# Fitting a minibinder to a Cloacibacillus carrier domain

An exposed patch of hydrophobic side chains poses an awkward chemical problem. A binder has to cover it closely enough to displace water, while accommodating the polar groups around its edge. Here the patch lies on a mostly helical surface of a carrier domain-containing protein from Cloacibacillus, and the binder is a 79-residue miniprotein.

Target sequence: MDTKQFIEELAEILEADPTTLTLDSDFRESADYWSSLTGFSILIFMQDRCGVNVPVDDFLEMHTVGDLYKAASKEGE

Starting binder: SEEEARYLEGVLEEVAEKMPAVKKALNLAKSKGAATAETYKKFMKFAIMELEFIIETDEDEEIRKTAIKLKKMLEKALQ

Predicted complex (target, then binder):
């Protein structure tokens, strides 16, 4: 349930089709156009919607939507 | 502090005049109520990474020169 909404909202940031995005998808490759500032927008989304602060260094090592979802769920909120 | 956040925001707004992606990200942070010094410092780190990519890869010398200037502005603000 939270997974579906997470994917839909993340897809909006990536300007990607949410129906093609899965937890195994690489989020940088799934983005219509990727820049480092897309990464910042993802971190703002995670702070605003998921209540988590992801350190920049941790983000740089993440690759899949599942990586982001795991981090978003780590604090439980 | 709010004084620090306002200073950092001003630096980011100047960079945003040259970079549409920075403008979009700055507006996002403001709309989400995340206009804090901590957020803006994180933002500047991402903006520096994008500018470094431009400096290393862009074929247009004038674009690279502008990116070098903007990167220096952000680095100074983070000191």

The binder meets the target with its second and third helices, which lie across target residues L37, F40, I44 and V56. Every change below is made to the binder, and each mutant is compared with the working design, the best one so far. All structures and outcomes are computational predictions, and none has been measured in an experiment.

## F to W at position 43, A to Y at position 47

This mutant scores far below the starting design. In helix 3, binder F43 rests against target L37 and F40, while binder A47 just grazes L37. With both enlarged, the model finds no reliable binding arrangement. Crowding is plausible, though neither change can be blamed alone.

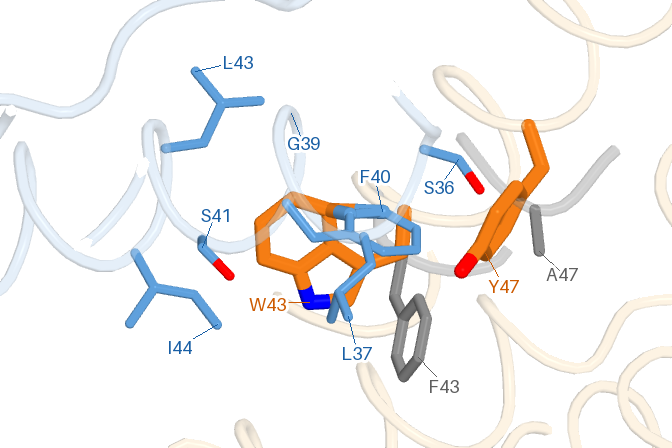
F to W at 43 and A to Y at 47 near target L37 and F40, with old side chains gray, new ones orange and target residues blue. Throughout, dashed lines are the polar contacts of just the one model drawn; the discussion ignores those that don't recur across predictions.

## K to E at position 32, T to W at position 39

Predicted affinity is much lower, and the binder's placement becomes uncertain. Binder K32, in helix 2, had touched target I44 and formed a salt bridge with D48; glutamate would put like charges together. Tryptophan may also be too large for the spot where binder T39 meets target F40.

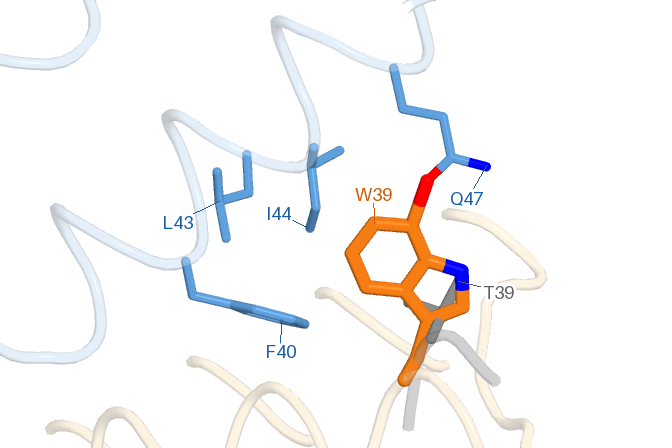
T to W at 39, with target F40, L43, I44 and Q47.

## A to S at position 25, A to F at position 34

The pair scores above the starting design and becomes the working design. Binder S25 touches target F40 just as alanine did. In the binder's loop, A34 hardly reached target I44, whereas F34 lies against I44, Q47 and D48, although binder K32 loses I44. The wider coverage may explain the gain, but serine could contribute too.

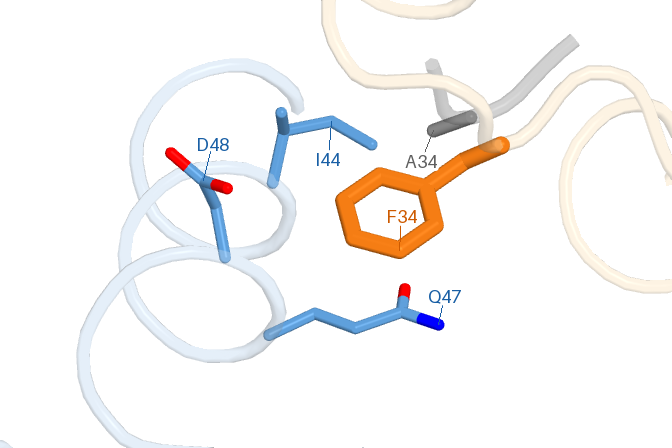
A to F at 34, with target I44, Q47 and D48.

## V to W at position 22, F to W at position 43

This mutant falls far below the working design, with no dependable model of the complex. Binder V22 had only brushed target L37, which binder F43 also touches. Two indole rings may be more than this corner can hold.

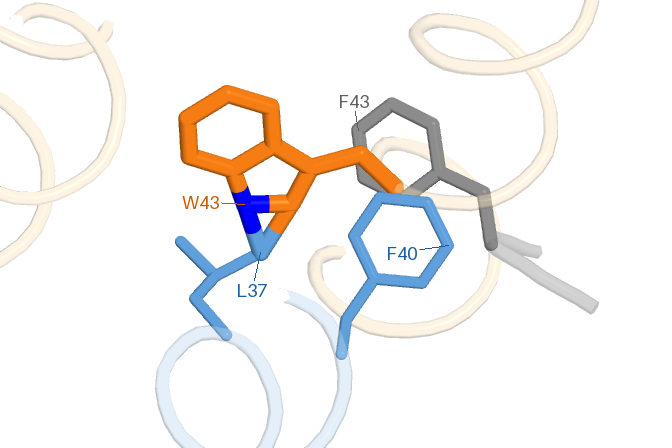
F to W at 43, with target L37 and F40.

## F to L at position 34, M to I at position 44

Predicted affinity is higher, and both changes carry forward. Binder L34 keeps target I44 and Q47 but gives up D48, so an aromatic ring appears unnecessary here. Binder position 44 has no consistent target contact as either residue, though it could act through the binder's own fold.

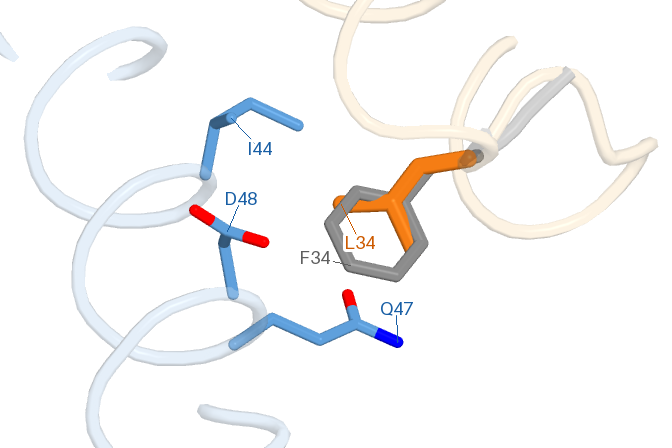
F to L at 34, with target I44, Q47 and D48.

## A to G at position 29, E to K at position 38

The result is a score far below the working design. Glycine removes the methyl group that binder A29 sets against target F40, and it tends to destabilize helices. Binder E38 had hydrogen-bonded to target N53, which lysine scarcely reaches. Either loss could matter.

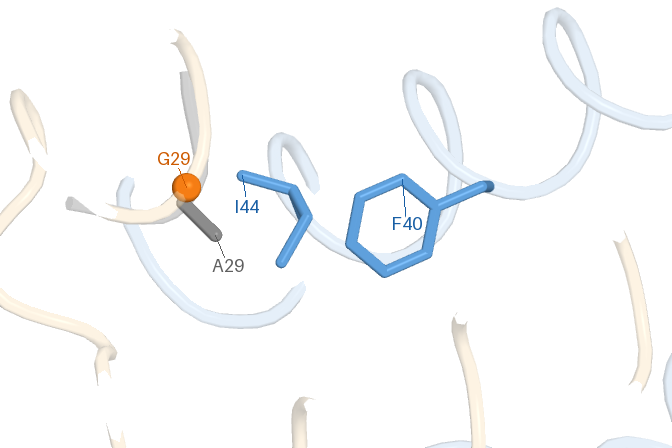
A to G at 29, with target F40 and I44.

## K to I at position 42

Predicted affinity is lower. Binder K42, in helix 3, touches target V56 and hydrogen-bonds to N53 and the backbone of V54. Isoleucine contacts F40 and V56 but can make neither bond, and binder E38 also loses N53. New polar contacts from binder K24 and E50 apparently do not compensate.

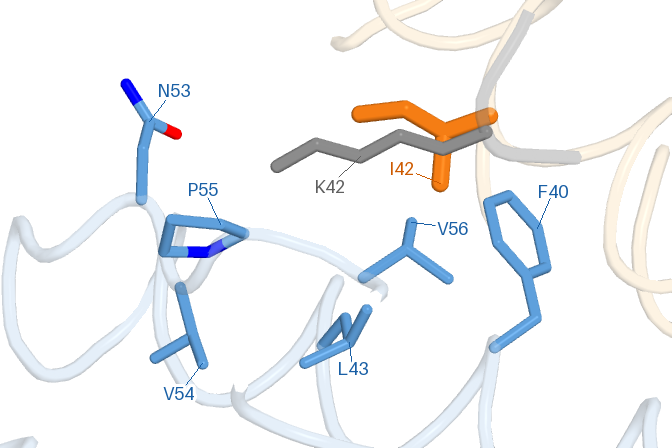
K to I at 42, with target F40, N53, V54 and V56.

## K to N at position 24, L to K at position 28

This mutant scores below the working design. Binder position 24 has no persistent target contact before or after. Binder L28, however, had covered target S41 and I44, and lysine only skims S41. Losing that nonpolar cover on helix 2 is the likelier cause.

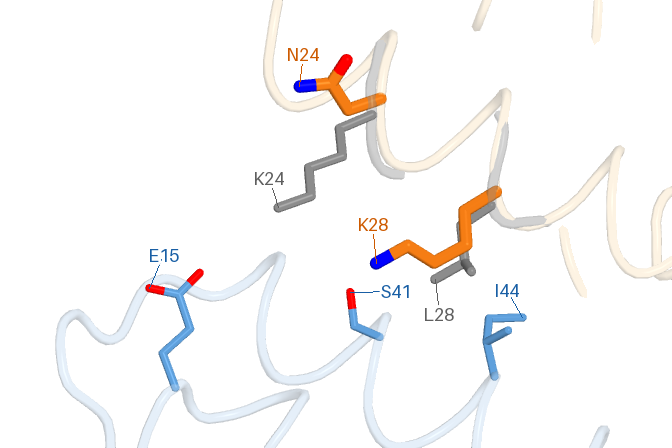
L to K at 28 and K to N at 24, with target E15, S41 and I44.

## F to L at position 43

Predicted affinity is much higher, and this mutant becomes the working design. Binder L43 keeps target F40 but lets go of L37. Meanwhile, binder A21 gains contact with L37 and binder K42 with F40. The smaller side chain probably lets its neighbors settle closer, which would also fit the poor showing of both W43 mutants.

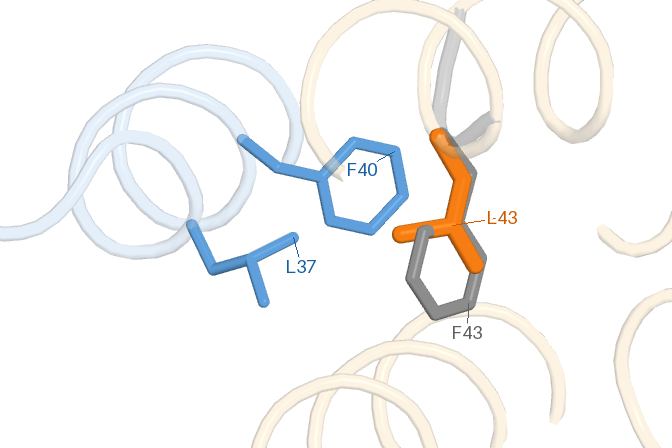
F to L at 43, with target L37 and F40.

## A to E at position 29, E to K at position 38

Together these score far below the working design, and no convincing complex emerges. Glutamate puts a charge where binder A29 meets the ring of target F40, while lysine replaces the E38 side chain that bonds to target N53. Because K38 again accompanies a change at 29, its own effect remains unknown.

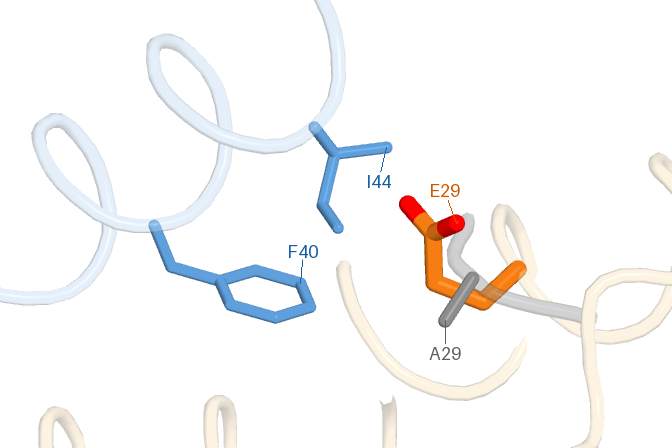
A to E at 29, with target F40 and I44.

## L to I at position 43, F to L at position 46

Predicted affinity is lower for this pair. Binder I43 still touches target F40. Binder F46 had spanned target S36, G39, F40, L43, V56 and F59, with a backbone hydrogen bond to S36. Leucine loses target L43 and that bond, and binder E50 loses its S36 bond too. Helix 2 gains contacts, but leucine may underfill the space the ring occupied.

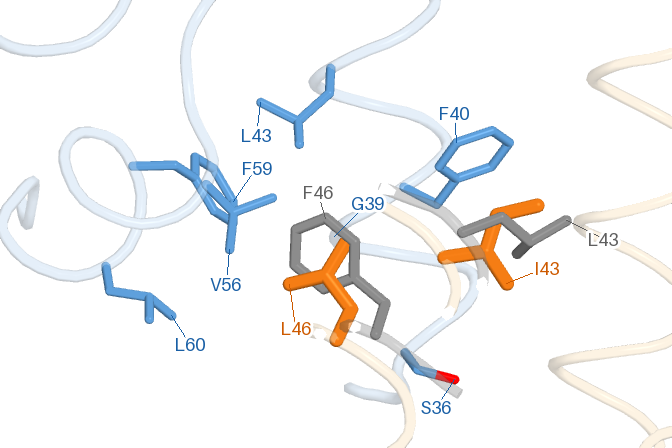
F to L at 46 and L to I at 43, with target S36, F40, L43, V56 and F59.

## K to H at position 42

Histidine scores below lysine. It preserves the contacts with target F40 and V56 but loses the hydrogen bonds to N53 and the V54 backbone. As with isoleucine, nonpolar contact alone seems insufficient: lysine offers both a hydrocarbon stem and an amine that reaches the target's loop.

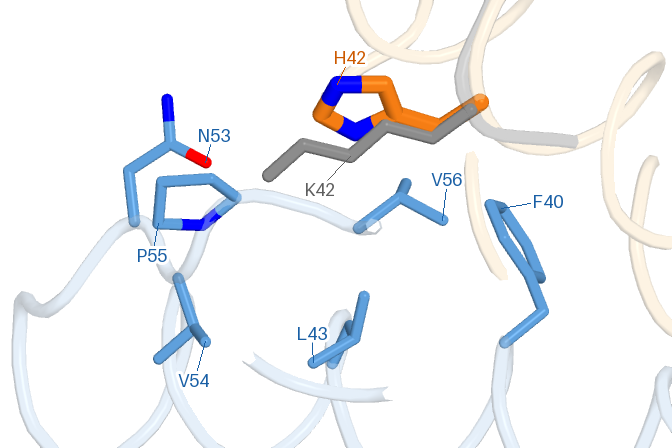
K to H at 42, with target F40, N53, V54 and V56.

## K to L at position 32, F to W at position 46

Predicted affinity is far lower. Binder L32 touches target I44, D48 and R49 but forfeits the salt bridge. Binder W46 loses target F59 and the S36 bond. Although helix 2 picks up contacts elsewhere, binder A29 leaves target F40 and binder L34 leaves I44 and Q47, suggesting that the whole interface shifts.

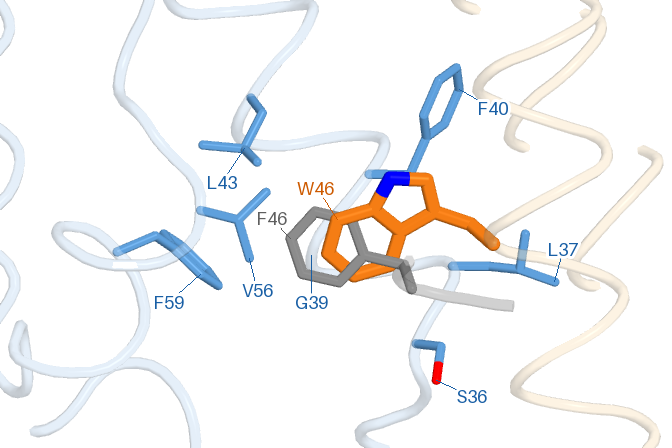
F to W at 46, with target S36, F40, L43, V56 and F59.

## S to T at position 25, F to Q at position 46

This combination lands far below the working design, without a trustworthy binding geometry. Threonine adds a branch where binder S25 meets target F40. Glutamine replaces the broadly engaged binder F46 ring with a polar amide, probably a poor match for target F40, V56 and F59.

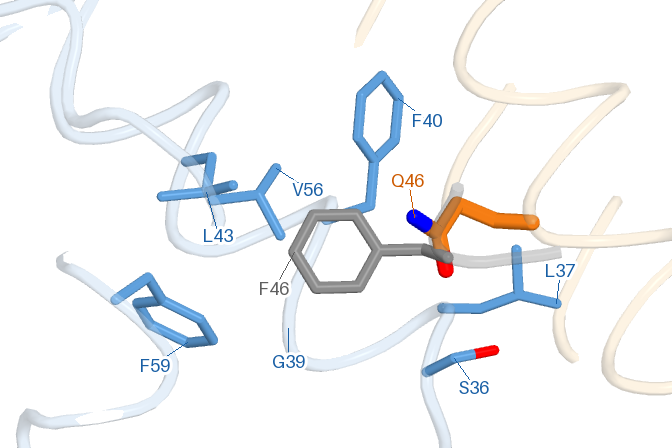
F to Q at 46, with target F40, V56 and F59.

## A to Y at position 29

On its own, tyrosine scores far below alanine. It keeps target F40 and adds I44, and binder L34 gains D48. However, binder L28 loses I44, and binder F46 and E50 both lose their backbone hydrogen bonds to target S36. The large ring may wedge the binder out of position.

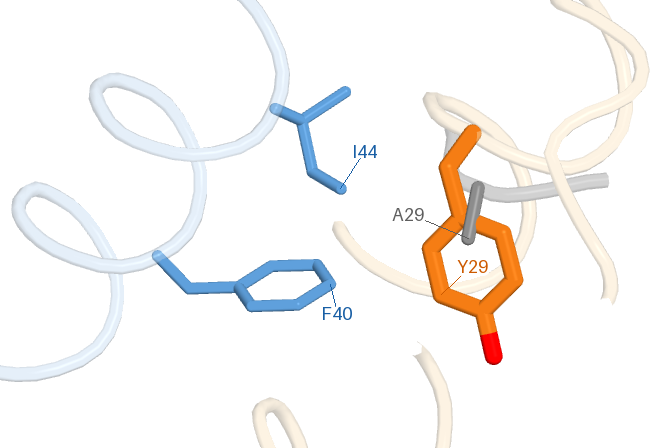
A to Y at 29, with target F40 and I44.

## L to N at position 34, F to Y at position 46

Predicted affinity is much lower, for reasons the local contacts do not make obvious. Binder N34 keeps target I44 and hydrogen-bonds to Q47, while Y46 retains all of phenylalanine's partners. Elsewhere, binder A21 loses target L37, and binder K42 and K45 lose V56. Burying the new polar groups may carry a cost.

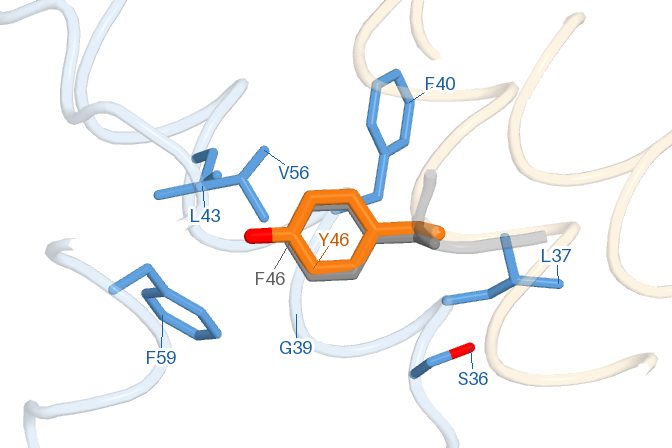
F to Y at 46, with target S36, F40, L43, V56 and F59.

## K to R at position 42, L to F at position 43

The mutant scores far below the working design. Binder R42 keeps target V56 and bonds to Q47, but abandons F40, N53 and V54. Binder F43 regains target L37, while binder A21, A29 and E38 lose their target contacts. Restoring phenylalanine undoes a large predicted gain, so arginine's share is unclear.

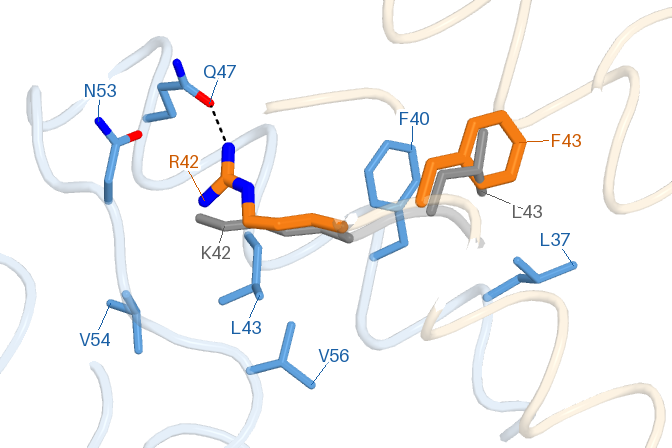
K to R at 42 and L to F at 43, with target L37, F40, Q47, N53 and V54.

## The resulting design

The best design carries A to S at position 25, A to L at position 34, F to L at position 43 and M to I at position 44. It scores far above the start, and its interface is modeled with confidence.

Final binder: SEEEARYLEGVLEEVAEKMPAVKKSLNLAKSKGLATAETYKKLIKFAIMELEFIIETDEDEEIRKTAIKLKKMLEKALQ

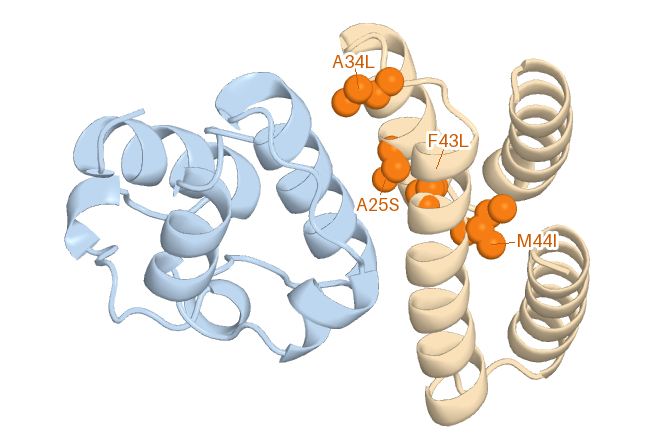
The complete complex, with the target pale blue, the binder pale orange and side chains that differ from the start as orange spheres.

## What this target wants

The predictions favor a close fit around target F40, which binder positions 25, 29, 39, 42, 43 and 46 all touch. They favor alanine at 29 and leucine at 43, where larger aromatic rings score far lower. Phenylalanine at 46 makes the broadest contact, and every replacement scores lower, although each comes paired with another change.

Toward the edges, the favored design covers target I44 with binder L28 and L34, and target L60 with binder M49. Among the polar contacts, binder K42 has the clearest support, since both isoleucine and histidine lose its bonds to the target's loop and score lower. Binder K32, paired with target D48, and binder E38, paired with target N53, also look worth keeping, though neither is changed alone.

The models argue against adding bulk or charge beside target F40, and against trading the peripheral hydrogen bonds for nonpolar contact. They favor side chains sized so that both binder helices can rest against the target together.